# A minibinder for a helical patch on a Tsukamurella endonuclease domain

A histidine sits among prolines and leucines on the helical surface of this target, an endonuclease domain-containing protein from Tsukamurella ocularis. Every structure and binding effect described here is computed, and none is measured.

Target sequence, possibly one domain of the protein: MRAVLAEADGGAESPPETHVRLLLHRAGLTTFATQIVIDGGRYRLDLGAQACKVAVEYDGRDHADPAQQSLDATRRNTLRHEYGWEVIVVTAKILAEGSDELLRQVRSALDGRAAAAA

Starting binder, 70 residues: MTEEERKELFEKLKKAIKRMFEELNESGIVISEKQIERKAELAIEAYEIGFISDPMPYARYLVKLYLEAQ

Predicted starting complex, target first:
Amino acid sequence: MRAVLAEADGGAESPPETHVRLLLHRAGLTTFATQIVIDGGRYRLDLGAQACKVAVEYDGRDHADPAQQSLDATRRNTLRHEYGWEVIVVTAKILAEGSDELLRQVRSALDGRAAAAA
Amino acid sequence: MTEEERKELFEKLKKAIKRMFEELNESGIVISEKQIERKAELAIEAYEIGFISDPMPYARYLVKLYLEAQ
């Protein structure tokens, strides 16, 4: 009876994803939205700033299945190359050791994209 | 929540985090009081802004994350 979590999409994001959202919120970076849909639903981002095309994704699979790692890398490269997104990947280590490096990377990406528009 | 309710929850979370750490820590890892307080504050803040419905399970996640990263 351990309900199949894949079937019971109850809308609760995972604790690490909540953690990323919290860190961004605490830093005043409140323009990030969840569930961004790209290309009519072909791709979906868990968390992104759509105006600047900056995404932040949690990846807890440091030693995960190599096939899944390859699919994730291909997906991210497609988002970067074909759709113009900057995709920042956050690991458990980054979340545990401190948010300063994550926030620095996110701010740098946002600043760079704002400057390019000028 | 009121300021008093927040203070009561903060102290409850600190006690729970310390207990969770003691129960889960099988490797002799050390956690400072500052780290305990930081985790309690993170859990309260997530709860206050509506990102989570219950700070206790989230506090457990923060303890597990700390232990795994050591």

That histidine is the target's H19, which faces the binder's helix 3. Helix 2 and the following loop lie over target R21, L22, H25 and R26. All mutations are in the binder, and each variant is compared with the parent, the best design so far.

## Helix 2 and the adjoining loop

Q: Is the E45->D variant predicted to be better, worse or tied?

A: Better, and it becomes the parent. In helix 2, E45 lies against target L22 and R26 and forms a salt bridge with R26. Aspartate keeps only the salt bridge. The shorter acid may hold the arginine with less flexibility to give up.

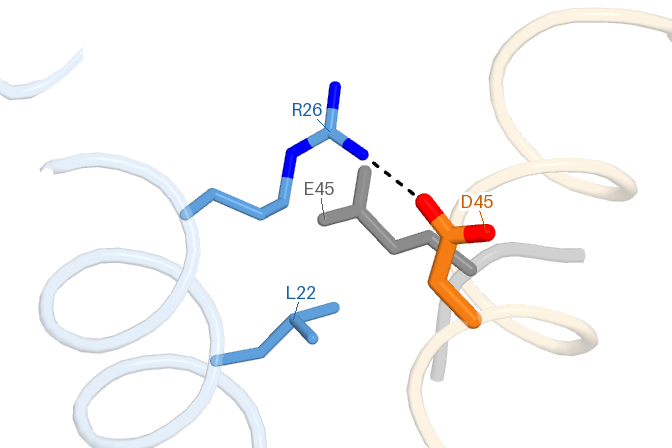
E45->D beside target L22 and R26, with the old side chain gray, the new one orange and target residues blue. The close-ups each come from a single predicted structure, whose polar contacts are dashed; the text counts only contacts that most of the models share.

Q: How would I49->M change engagement with the target?

A: It weakens predicted engagement, so I49 stays. This helix 2 isoleucine rests against target H25, and methionine reaches L22 as well. The added contact does not explain the loss, though a rigid, branched side chain may suit the spot better.

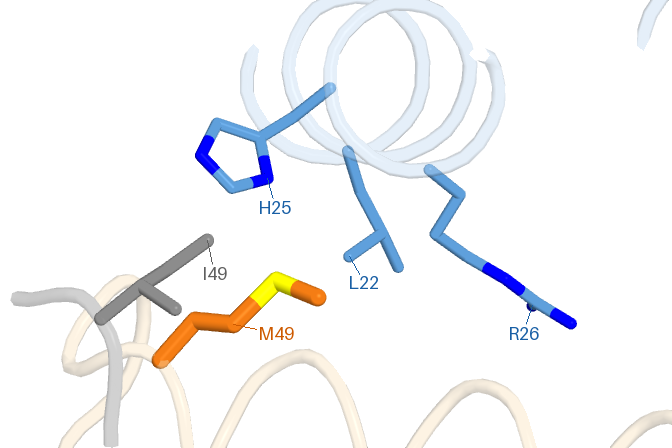
I49->M with target L22, H25 and R26.

Q: Is F51->Q/L62->H expected to increase affinity?

A: No, a large decrease is expected, and the pair is dropped. The loop's F51 covers target R21, L22 and H25, and its backbone hydrogen-bonds to R21. L62, in helix 3, touches target H19. The variant cannot be placed reliably on the target. Making both hydrophobic side chains polar is a plausible cause, but their effects cannot be separated.

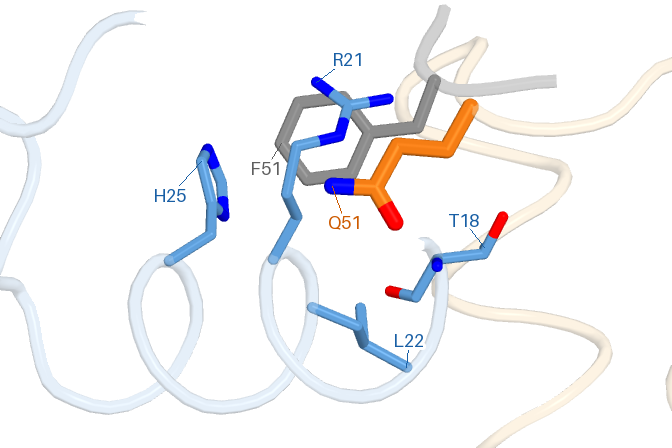
F51->Q with target T18, R21, L22 and H25.

## Positions 45 and 65, on either side of the site

Q: Does D45->Q/L65->W come out better, worse or tied?

A: Far worse in the prediction, so the parent stands. D45 pairs with target R26, while L65 in helix 3 nestles against target L95 and A96. No dependable binding arrangement emerges for the variant. Glutamine removes the charge and tryptophan may crowd a leucine-sized space, and either could be responsible.

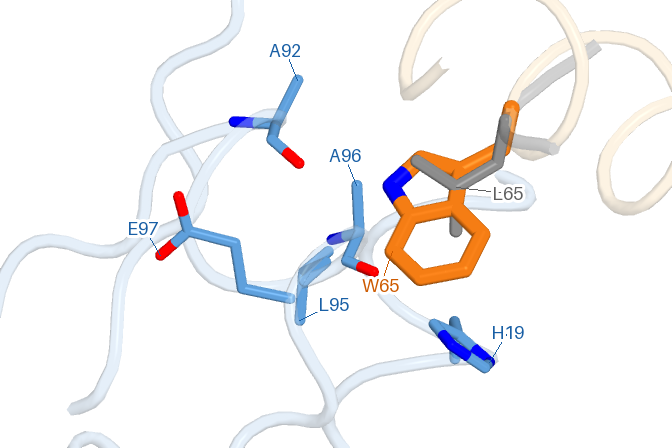
L65->W, with the variant laid onto the earlier design's pose, near target H19, A92, L95, A96 and E97.

Q: What would D45->E/L65->G do to engagement?

A: It greatly weakens modelled engagement and is discarded. The position of the binder again becomes uncertain. Glycine removes the side chain that meets target L95 and A96 and can destabilize a helix. Since the starting design sits on the target with E45, glycine is the stronger suspect, although it is not tested alone.

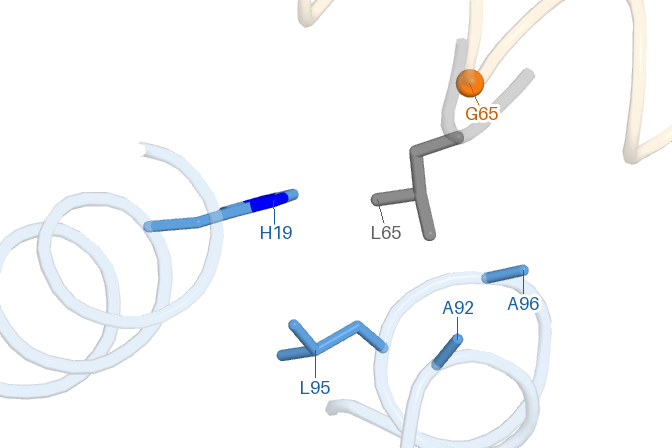
L65->G with target H19, A92, L95 and A96.

## The loop and the near end of helix 3

Q: Should M20->I/Y58->F raise affinity?

A: Yes, an increase is expected, and both mutations enter the parent. Binder position 20, in helix 1, has no lasting contact with the target before or after. In helix 3, Y58 lies across target P15, T18, H19 and L22 and hydrogen-bonds to H19. Phenylalanine covers the same residues without that bond. A nonpolar ring may suit this patch, but this variant alone cannot assign the credit.

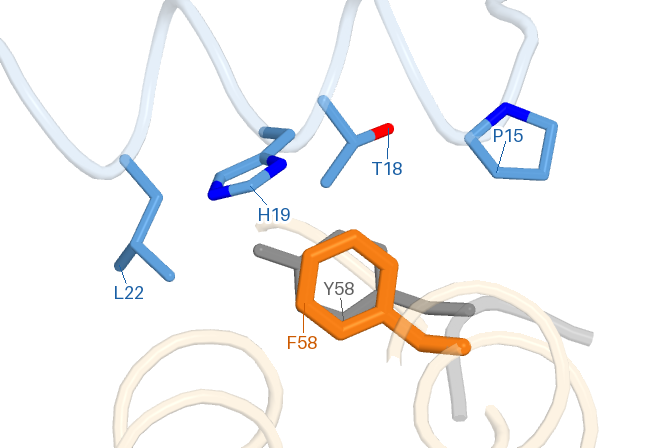
Y58->F with target P15, T18, H19 and L22.

Q: Is I52->H/F58->T better, worse or tied?

A: It is predicted to be far worse and is not kept. In the loop, histidine leans on target T18, which I52 only grazes. Threonine at 58 loses target H19 and L22 and merely brushes P15 and T18. Farther along, binder A69 gains contact with target A96 while L65 loses target A92. Uncovering the patch beneath F58 probably hurts, though H52 may contribute.

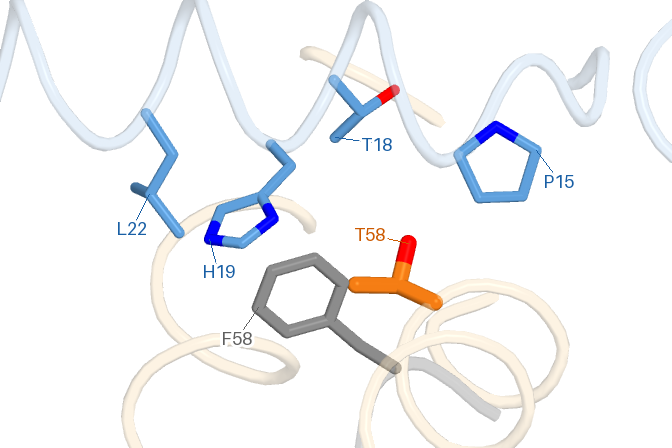
F58->T with target P15, T18, H19 and L22.

Q: How would F51->L affect engagement?

A: It leaves predicted engagement about the same, and the parent keeps F51. Leucine retains target R21 and L22 and trades H25 for T18. This loop position appears to accept a hydrophobic side chain with or without a ring.

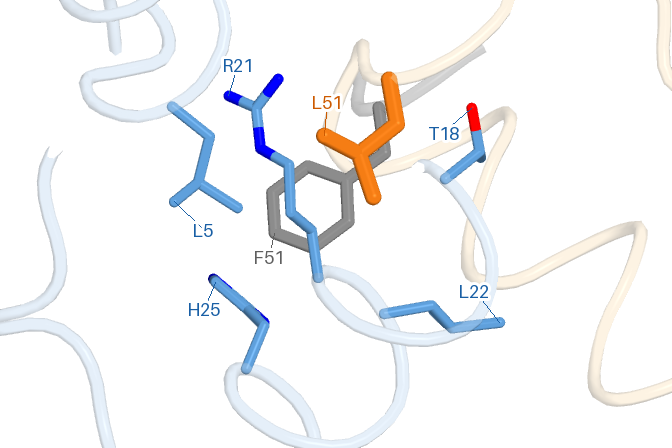
F51->L with target L5, T18, R21, L22 and H25.

Q: Is F58->Y expected to increase affinity?

A: No, a decrease is expected, so F58 stays. Tyrosine keeps target P15, T18 and H19 and hydrogen-bonds to the H19 backbone, but loses L22. With I20 held constant, this reversal supports crediting phenylalanine for the earlier gain. The hydrogen bond may not repay the cost of taking a hydroxyl out of water.

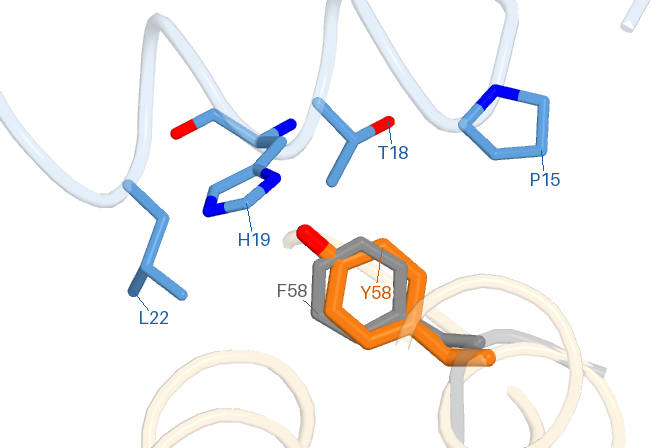
F58->Y with target P15, T18, H19 and L22.

Q: Does F58->L count as better, worse or tied?

A: Roughly tied in the prediction, leaving the parent as it is. Leucine holds on to target P15 but gives up T18, H19 and L22, while binder L62 picks up H19. That neighbor may compensate. Nonpolar character seems to matter more at 58 than the ring itself.

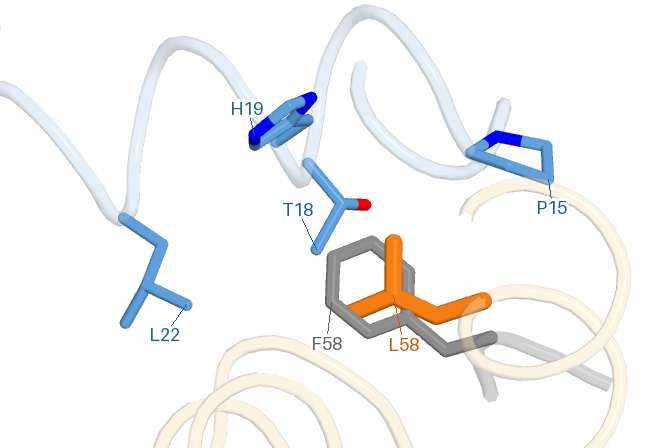
F58->L with target P15, T18, H19 and L22.

## The R26 edge and the H19 patch

Q: How would E41->N change engagement?

A: It leaves modelled engagement essentially unchanged and is not adopted. E41, in helix 2, only skims target R26, and asparagine makes no consistent contact. This peripheral charge apparently adds little.

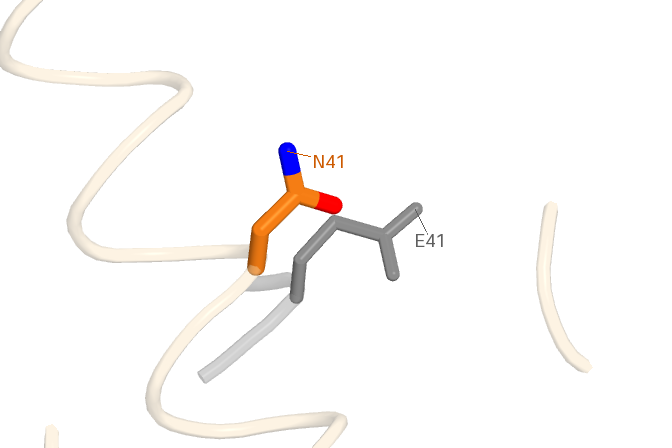
E41->N, with no target residue close enough to be drawn.

Q: Should D45->E/F58->Y raise affinity?

A: No, a large decrease is expected, and the parent stands. E45 keeps the salt bridge to target R26 and also lies against it. Y58 hydrogen-bonds to the target H19 backbone, but both it and binder A46 lose target L22. Each of these residues has already fared worse in a single comparison, so their costs probably add.

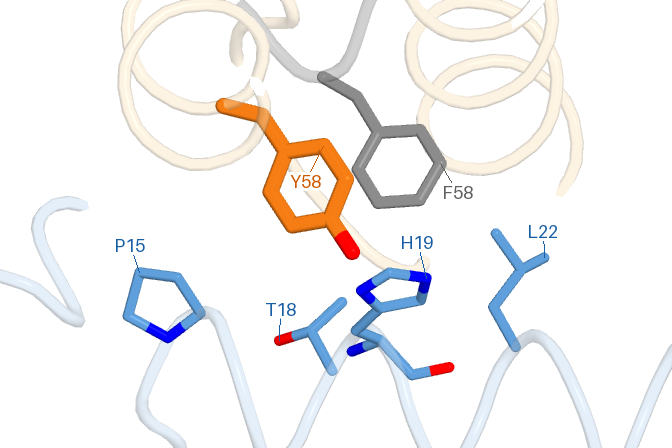
F58->Y, from the double variant, with target P15, T18, H19 and L22.

Q: Is D45->Y/Y61->V better, worse or tied?

A: Far worse, as computed, and neither mutation is kept. In the parent, D45 pairs with target R26, and Y61 in helix 3 spans target P15, P16 and H19, hydrogen-bonding to H19. The variant yields no trustworthy complex. Tyrosine cannot form the salt bridge and valine lacks the reach and hydroxyl of Y61, so either loss may matter.

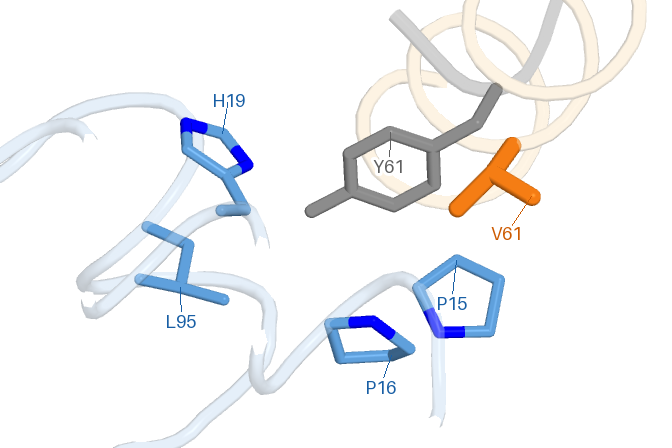
Y61->V with target P15, P16, H19 and L95.

## Along helix 3, with helix 1 and the loop

Q: What would A69->H do to engagement?

A: It strengthens predicted engagement and joins the parent. At the end of helix 3, alanine scarcely reaches target A96. Histidine lies against target A92, K93 and A96. Its larger side chain probably extends the surface covered next to binder L65.

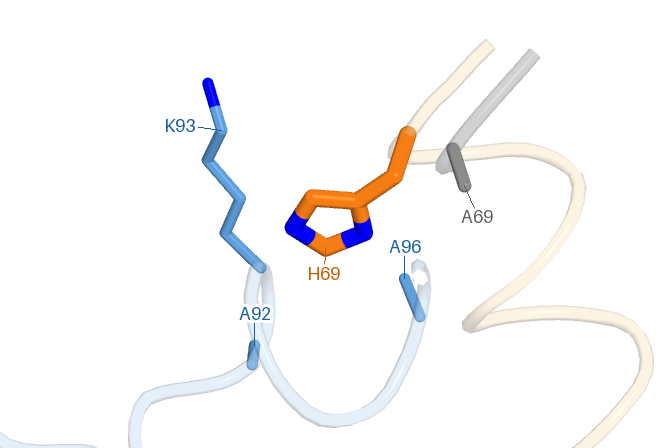
A69->H with target A92, K93 and A96.

Q: Is E23->R/F51->L expected to increase affinity?

A: No, little change is expected, so both are set aside. Binder position 23, in helix 1, has no persistent target contact with either charge. L51 again keeps target R21 and L22 and exchanges H25 for T18. Since F51->L alone is also a tie, the charge reversal seems to do little.

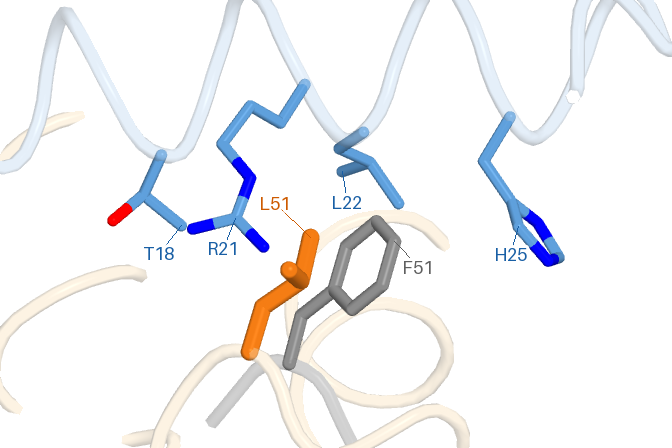
F51->L, from the double variant, with target T18, R21, L22 and H25.

Q: Does Y61->N come out better, worse or tied?

A: Worse in the prediction, so Y61 stays. Asparagine still meets target P15 and P16 but loses both the contact and the hydrogen bond with H19. Binder L62 takes up contact with H19, evidently without making up the difference. The length and hydroxyl of tyrosine may both count.

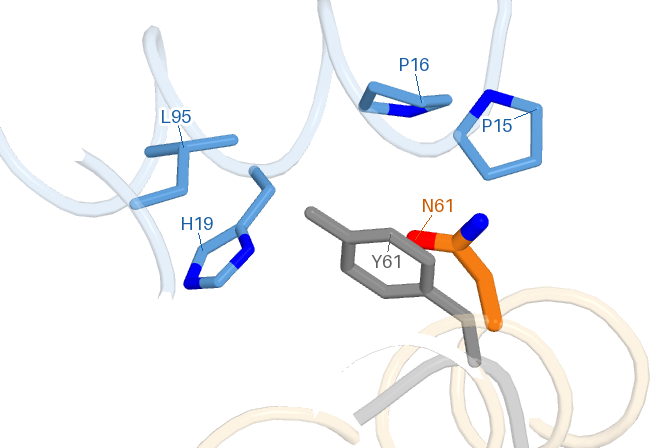
Y61->N with target P15, P16, H19 and L95.

## What this target wants

The best design carries M20->I/E45->D/Y58->F/A69->H. It is predicted to bind far better than the starting design, and its interface is modelled with confidence.

Final binder: MTEEERKELFEKLKKAIKRIFEELNESGIVISEKQIERKAELAIDAYEIGFISDPMPFARYLVKLYLEHQ

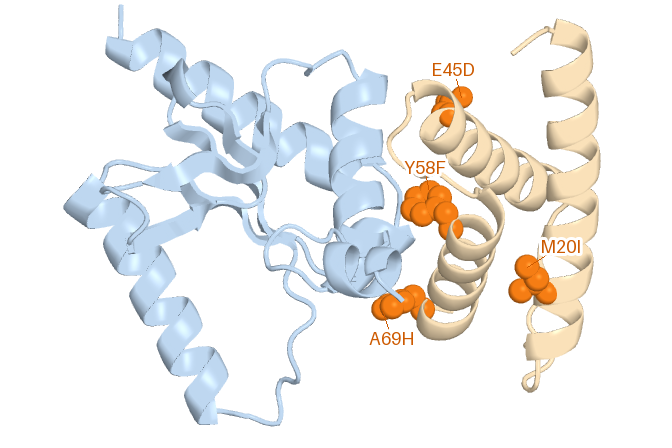
The final complex, with the target pale blue, the binder pale orange and side chains that differ from the start as orange spheres.

The predictions favor a largely hydrophobic face with a few well-placed polar groups. In helix 2, they prefer aspartate to glutamate at 45, opposite target R26, and isoleucine to methionine at 49, against target H25. Binder L42 and A46 also cover target L22 but are never varied. The loop accepts phenylalanine or leucine at 51, over target R21 and L22.

In helix 3, they favor phenylalanine or leucine at 58, beside target P15, and a tyrosine at 61 that hydrogen-bonds to target H19. L65 and H69 complete the interface on the target's A92 to A96 stretch. Binder positions 23 and 41 appear tolerant.

The predictions argue against tyrosine at 58 and asparagine at 61. Paired mutations add less certain warnings against removing the charge at 45, making 51 and 62 polar, putting threonine at 58 or valine at 61, and greatly shrinking or enlarging 65. An extra contact or hydrogen bond does not by itself improve predicted binding at this site.